The binder, a nanobody, covers a mostly helical surface of a bacterial protein containing an Mrr-like restriction system N-terminal domain. Helices and neighbouring loops there present a mix of hydrophobic, polar and charged side chains.

Target sequence: MTIPDYQTLMLPVLAIAAEGETRVPLVADKIANMVGLTEEEREQMLPSGKQRLLHNRIHWAKFYMTKAGLIKSPKRGLFIATDAGRTLLAKQPTSIDVELLKSYPTFVEFYGAASSGALSIETP

Starting nanobody: QLQLVESGGGLVQAGGSMRLSCAASRNIMLFRMGWHRQAPGKQRELVAKILASITVYADSVKGRFTISRDNTKNTVYLQMNSLKVEDTAVYYCAAHDLLKKEDYWGQGTQVTVSS

The two are predicted to dock like this:
Amino acid sequence: MTIPDYQTLMLPVLAIAAEGETRVPLVADKIANMVGLTEEEREQMLPSGKQRLLHNRIHWAKFYMTKAGLIKSPKRGLFIATDAGRTLLAKQPTSIDVELLKSYPTFVEFYGAASSGALSIETP
Amino acid sequence: QLQLVESGGGLVQAGGSMRLSCAASRNIMLFRMGWHRQAPGKQRELVAKILASITVYADSVKGRFTISRDNTKNTVYLQMNSLKVEDTAVYYCAAHDLLKKEDYWGQGTQVTVSS
Repeated sequence: MTIPDYQTLMLPVLAIAAEGETRVPLVADKIANMVGLTEEEREQMLPSGKQRLLHNRIHWAKFYMTKAGLIKSPKRGLFIATDAGRTLLAKQPTSIDVELLKSYPTFVEFYGAASSGALSIETP
Repeated sequence: QLQLVESGGGLVQAGGSMRLSCAASRNIMLFRMGWHRQAPGKQRELVAKILASITVYADSVKGRFTISRDNTKNTVYLQMNSLKVEDTAVYYCAAHDLLKKEDYWGQGTQVTVSS
């Protein structure tokens, strides 16, 4: 089994955050259980060795959705869906990806600046 | 793999109430759950969906039907009030896996509303 990429994780992460305030480690546990990840897969690290791959990808999903205004952090380490995030869920999307996020002006502004800055890496 | 088993259907008088249940074989937190129905000679139609406490209803059932779920029991419910003869149909529980993008269906339960 492979760990889902960060775009695949956007919709599940938003759905969990719409249930109430949460944290990346709690989201990681829920997703790992639902996917049926082995302990070895749960502990798989980035090449740098500094962070677990699943946690890193959830952070990216959360970060991109925060830039789109779908998630907010009321306190350090906590996040929750915004009203815009709940409105998106009510539209019953089959997935959330970068193309969908481009429909949000705040995300377009962020993404255009990141793309034009000659940085090659925004995804794990 | 997700198995869905509906229950609670049967015969009821118009104006009456009925509650359908859908038992899932595993945790349903990351599934978009729903109820659909199919009357004789008609296409299957959406009745209600639920994800993360967000519900959507067909116009024909708004105000009369309520979808809910209990994640601790892996169960989804459809409370049907003020039933009409046109609500007569086979009711199907459906689940959409948000991670794998796969759909699952129950075998259905008959609801018959008599005048």

All structures and outcomes here are computed rather than measured, with each effect judged by comparing predicted interfaces. Residues are numbered sequentially along each chain, not by an antibody scheme. Each round makes a substitution in the current lead, initially the starting nanobody, whose binding loops are CDR1, CDR2 and CDR3.

## Round 1: position 98

What happens on changing Leu98 to Lys in the binder's CDR3?

Prediction: The modelled interaction gets much weaker. Leu98 rests against the target's Leu11 and Pro12, whereas the lysine variant cannot be placed reliably on the target. A charge is probably costly on this nonpolar patch.

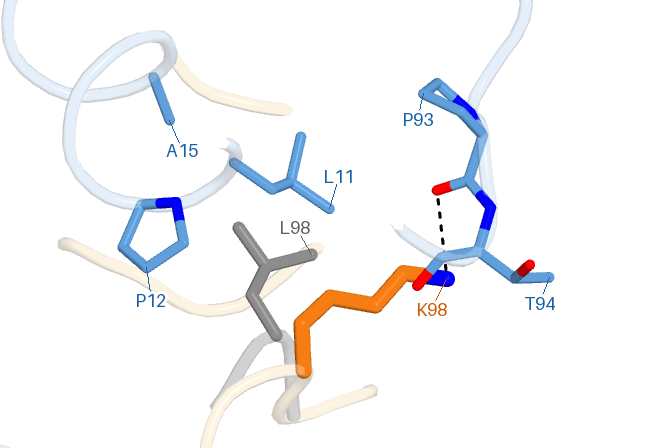
Leu98 to Lys, with the old side chain gray, the new one orange, and target residues including Leu11 and Pro12 blue. The close-ups each come from a single predicted structure, whose polar contacts are dashed; some don't hold up in repeat predictions, and the text doesn't count them.

## Round 2: position 98

How does an uncharged substitution, Leu98 to Phe, fare?

Prediction: It comes out far behind in the prediction, again without a dependable binding pose. Hydrophobicity alone seems insufficient beside target Leu11 and Pro12, where a rigid ring may not fit the space that leucine fills.

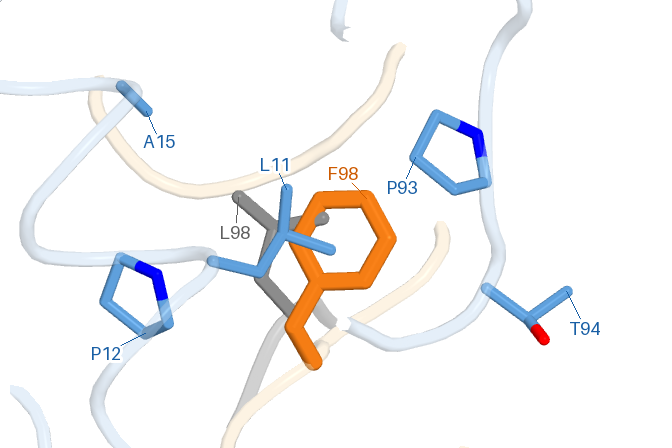
Leu98 to Phe near target Leu11, Pro12 and Ala15.

## Round 3: position 51

In CDR2, what is the effect of Leu51 to Met?

Prediction: The variant is predicted to bind more weakly. Leucine touches target Ala15, while methionine meets target Leu89 instead, and binder Leu98 loses its contact with target Pro12. The longer, more flexible chain may unsettle nearby packing.

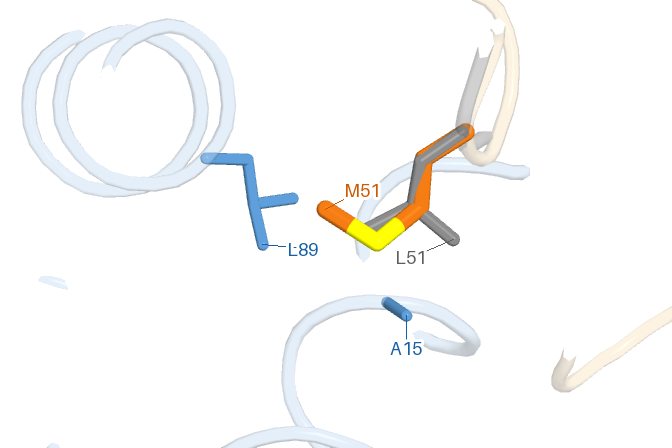
Leu51 to Met with target Ala15 and Leu89.

## Round 4: position 30

What follows from shortening Leu30 to Ala in CDR1?

Prediction: Predicted binding is sharply reduced. Leu30 nestles among the target's Pro12, Ile16 and Met34, and with alanine no convincing complex emerges. A lone methyl group probably leaves this hydrophobic cluster unfilled.

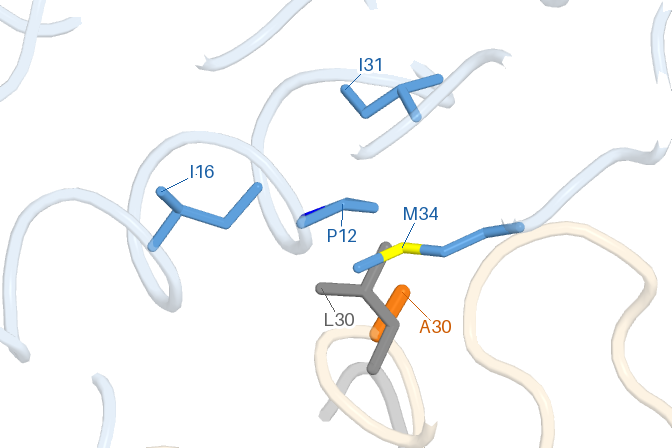
Leu30 to Ala among target Pro12, Ile16, Ile31 and Met34.

## Round 5: position 32

How does the design respond to Arg32 to Ala, also in CDR1?

Prediction: The modelled interaction weakens. Arginine lies along target Gln92 and hydrogen bonds to it and to the backbone of target Pro93. Alanine only grazes Gln92, which also loses contact with binder Val56. Binder Leu51 shifts from target Ala15 to Leu89 and Gln92, apparently without making up for the missing hydrogen bonds.

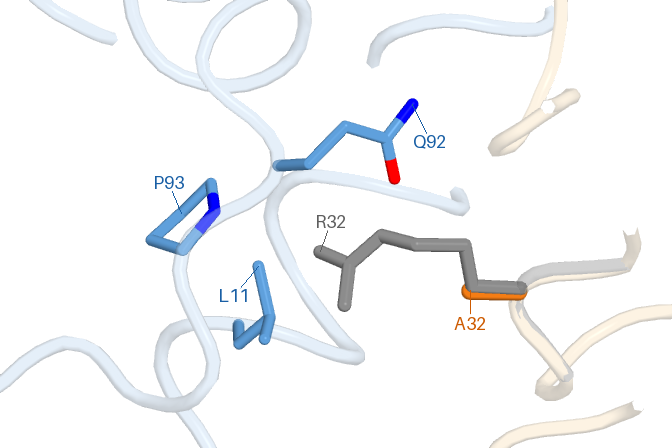
Arg32 to Ala beside target Leu11, Gln92 and Pro93.

## Round 6: position 99

What does exchanging isomers, Leu99 to Ile, do in CDR3?

Prediction: The design is predicted to bind much more tightly and becomes the current lead. Isoleucine keeps leucine's contacts with target Pro12 and Val35 and adds Pro4, although binder Asn27 parts from target Met34. Branching closer to the backbone may match this nonpolar surface better.

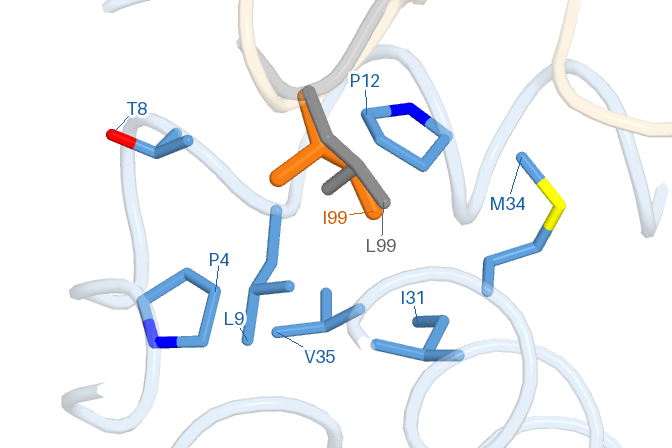
Leu99 to Ile with target residues including Pro4, Pro12 and Val35.

## Round 7: position 29

With Ile99 in place, what comes of Met29 to Glu in CDR1?

Prediction: Predicted binding is improved, and Glu29 is carried forward. Methionine simply leans on target Lys30, while glutamate keeps that contact and adds a salt bridge. Pairing opposite charges is the likely benefit, though a new contact between binder Asp97 and target Met34 may contribute.

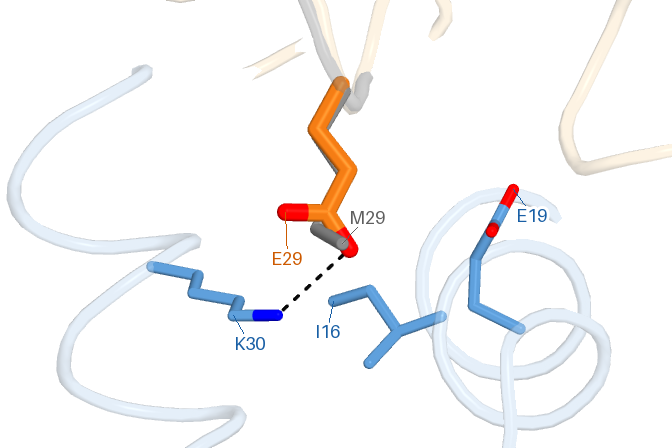
Met29 to Glu near target Ile16, Glu19 and Lys30.

## Round 8: position 53

What is the result of Ser53 to Thr in CDR2?

Prediction: Predicted binding is essentially unchanged, so serine stays. Its backbone hydrogen bonds to target Glu19, whereas threonine only brushes target Ala18, Glu19 and Arg86. Binder Ala52 gains contact with Ala18, which may offset the loss, or the bond may simply matter little.

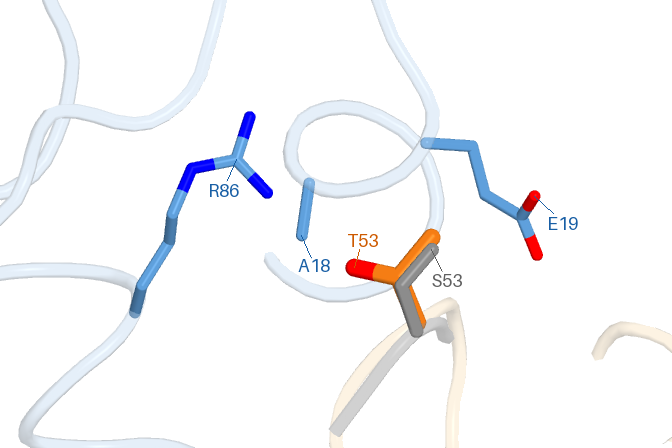
Ser53 to Thr beside target Ala18, Glu19 and Arg86.

## Round 9: position 31

How does Phe31 to Val in CDR1 compare with the current lead?

Prediction: It falls behind in the prediction. The phenylalanine ring lies against target Met34, which valine scarcely reaches. Binder Arg26 also loses its hydrogen bond to the Met34 backbone, and binder Asp97 its contact with that residue. The ring may therefore help seat its neighbours too.

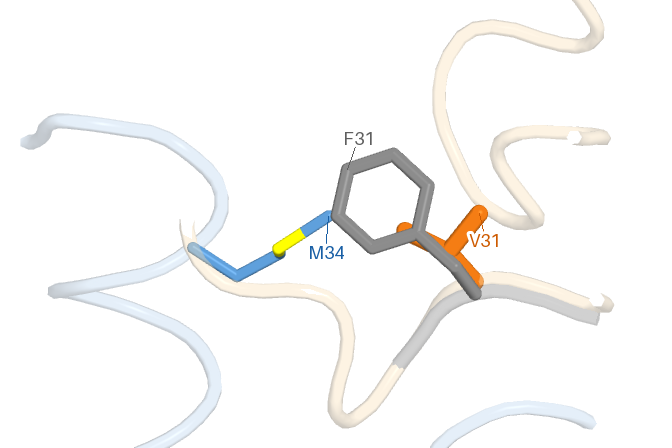
Phe31 to Val next to target Met34.

## Round 10: position 29

What if the binder's Glu29 is changed to Phe?

Prediction: Weaker binding is predicted. The ring touches target Ile16, Glu19 and Lys30 but cannot form the salt bridge, and the backbone hydrogen bond from binder Ser53 to Glu19 disappears. Broader contact seems a poor exchange for the charge pair.

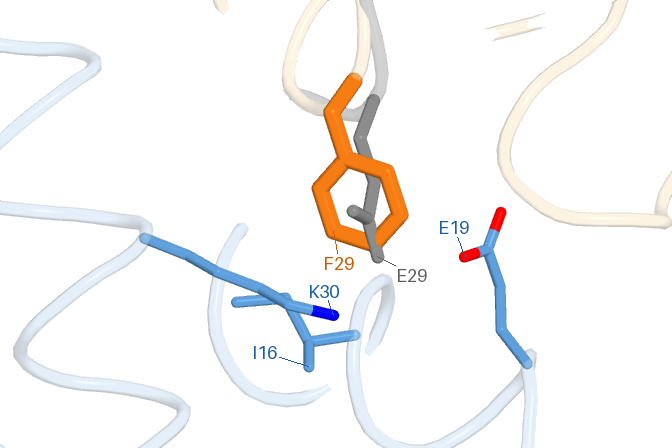
Glu29 to Phe with target Ile16, Glu19 and Lys30.

## Round 11: position 53

Where does Ser53 to Tyr in CDR2 leave the design?

Prediction: It comes out about level in the prediction and is not kept. Tyrosine lies against target Glu19 in place of the backbone hydrogen bond. Binder Ala52 loses touch with Glu19, while binder Glu29 moves against it, bringing like charges close. These shifts may be minor or may cancel.

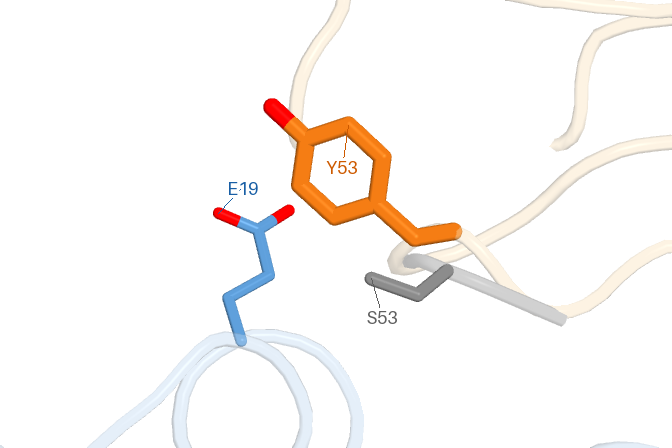
Ser53 to Tyr beside target Glu19.

## Round 12: position 101

In CDR3, what follows from Lys101 to His?

Prediction: The modelled interaction is about as strong as before, and lysine remains. Its hydrogen bond to the backbone of target Thr94 gives way to histidine resting against the same residue. Either kind of contact appears to serve.

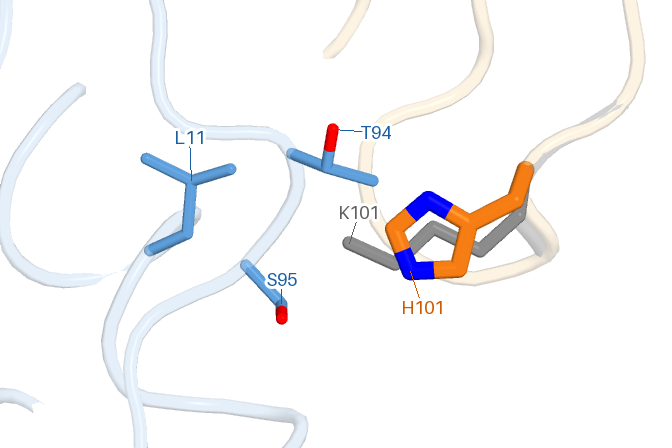
Lys101 to His near target Leu11, Thr94 and Ser95.

## Round 13: position 55

What is the effect of Thr55 to Ala in CDR2?

Prediction: The modelled interaction gets stronger, and Ala55 joins Glu29 and Ile99 in the current lead. Neither threonine nor alanine touches the target consistently, so the effect is probably indirect. The loop may settle differently: binder Ile54 gains a backbone hydrogen bond to target Gln92, and binder Leu51 moves from target Ala15 to Leu89.

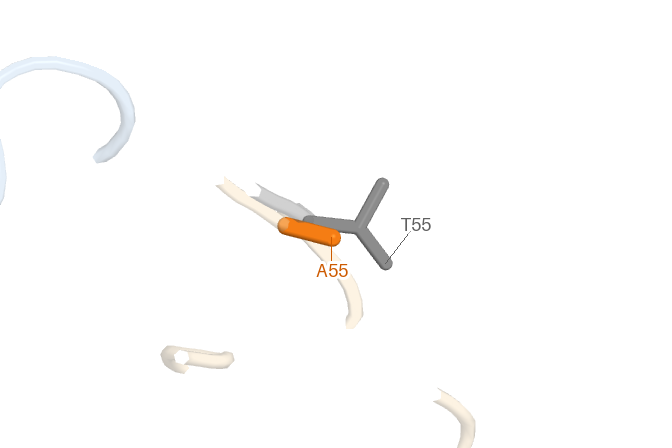
Thr55 to Ala, with no target residue near enough to be drawn.

## Round 14: position 99

How does the design fare with Ile99 to Tyr in CDR3?

Prediction: It is predicted to bind far more weakly. In the current lead, isoleucine touches target Pro4, Pro12, Met34 and Val35. Tyrosine keeps Pro4 and Val35 and reaches Thr8, but gives up Pro12 and Met34. Binder Ser53 also loses its hydrogen bonding to target Glu19, suggesting that the bulky ring nudges the nanobody out of position.

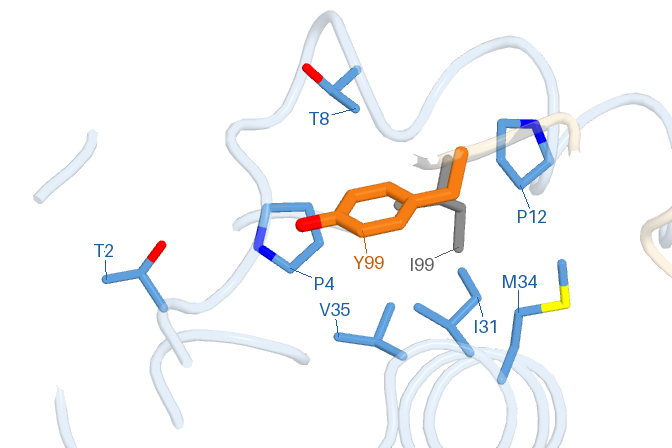
Ile99 to Tyr with target residues including Pro4, Thr8, Pro12, Met34 and Val35.

## Round 15: position 29

What does Glu29 to Trp do in CDR1?

Prediction: Predicted binding is greatly reduced. Tryptophan contacts target Glu19 and Lys30 with no salt bridge. Binder Ile54 loses its backbone hydrogen bond to target Gln92, and binder Ile99 leaves target Met34. As with phenylalanine, the missing charge probably matters, and the larger ring may add strain.

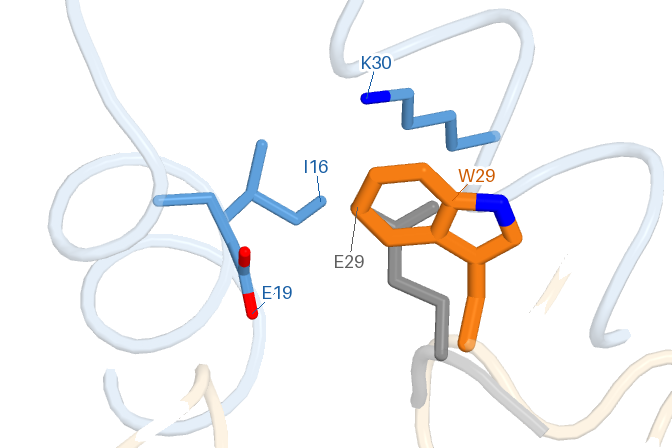
Glu29 to Trp near target Ile16, Glu19 and Lys30.

## Round 16: position 52

What comes of Ala52 to Lys in CDR2?

Prediction: The variant comes out behind in the prediction. Alanine sits against target Glu19; lysine touches both Glu19 and Ala15, yet forms no salt bridge. Binder Leu51 slips from target Leu89 to Ala15, while binder Ile54 and Ile99 lose target Arg86 and Met34, respectively. The long side chain seems to crowd the site without a charge pair in return.

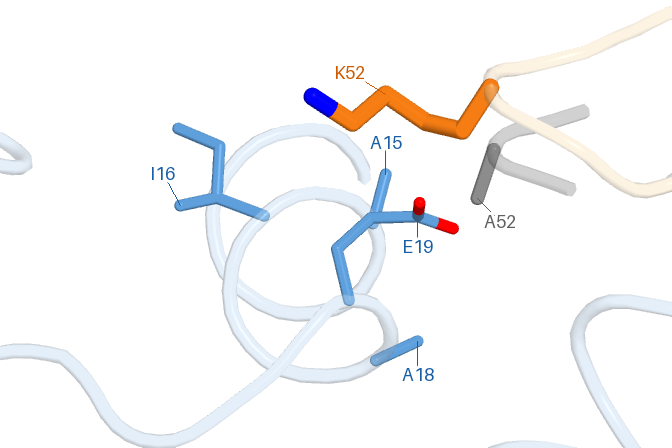
Ala52 to Lys among target Ala15, Ile16, Ala18 and Glu19.

## The resulting design

The best design combines Met29 to Glu, Thr55 to Ala and Leu99 to Ile, and is predicted to bind far more tightly than the starting nanobody.

Final sequence: QLQLVESGGGLVQAGGSMRLSCAASRNIELFRMGWHRQAPGKQRELVAKILASIAVYADSVKGRFTISRDNTKNTVYLQMNSLKVEDTAVYYCAAHDLIKKEDYWGQGTQVTVSS

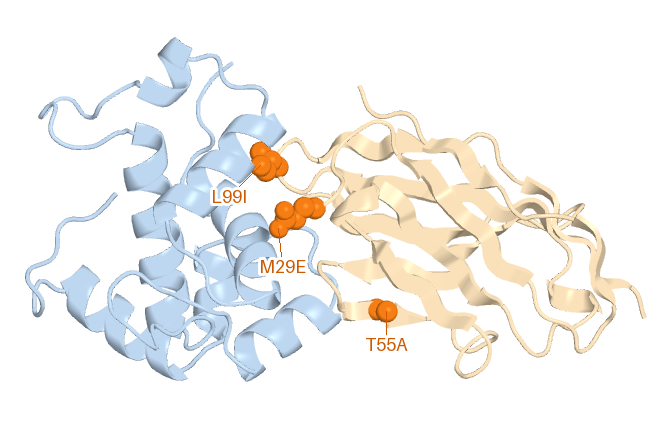
The final complex, with the target pale blue, the binder pale orange and the substituted side chains as orange spheres.

## What this target wants

The predictions favor closely fitted hydrophobic side chains over the target's Pro4, Leu11, Pro12, Ile16, Met34 and Val35. On the binder, that means leucine at 30 and 98, phenylalanine at 31 and isoleucine at 99.

Around this core, they favor binder Glu29 opposite target Lys30, and binder Arg32 reaching the backbone of target Pro93. In CDR2 they prefer leucine at 51 and alanine at 52 and 55, the last apparently acting through its neighbours. Binder positions 53 and 101 tolerate the substitutions tried, without predicted gain.

The changes to avoid, by these predictions, are shrinking binder residues 30, 31 or 32, placing aromatic rings at 29, 98 or 99, using methionine at 51, and introducing lysine at 52 or 98.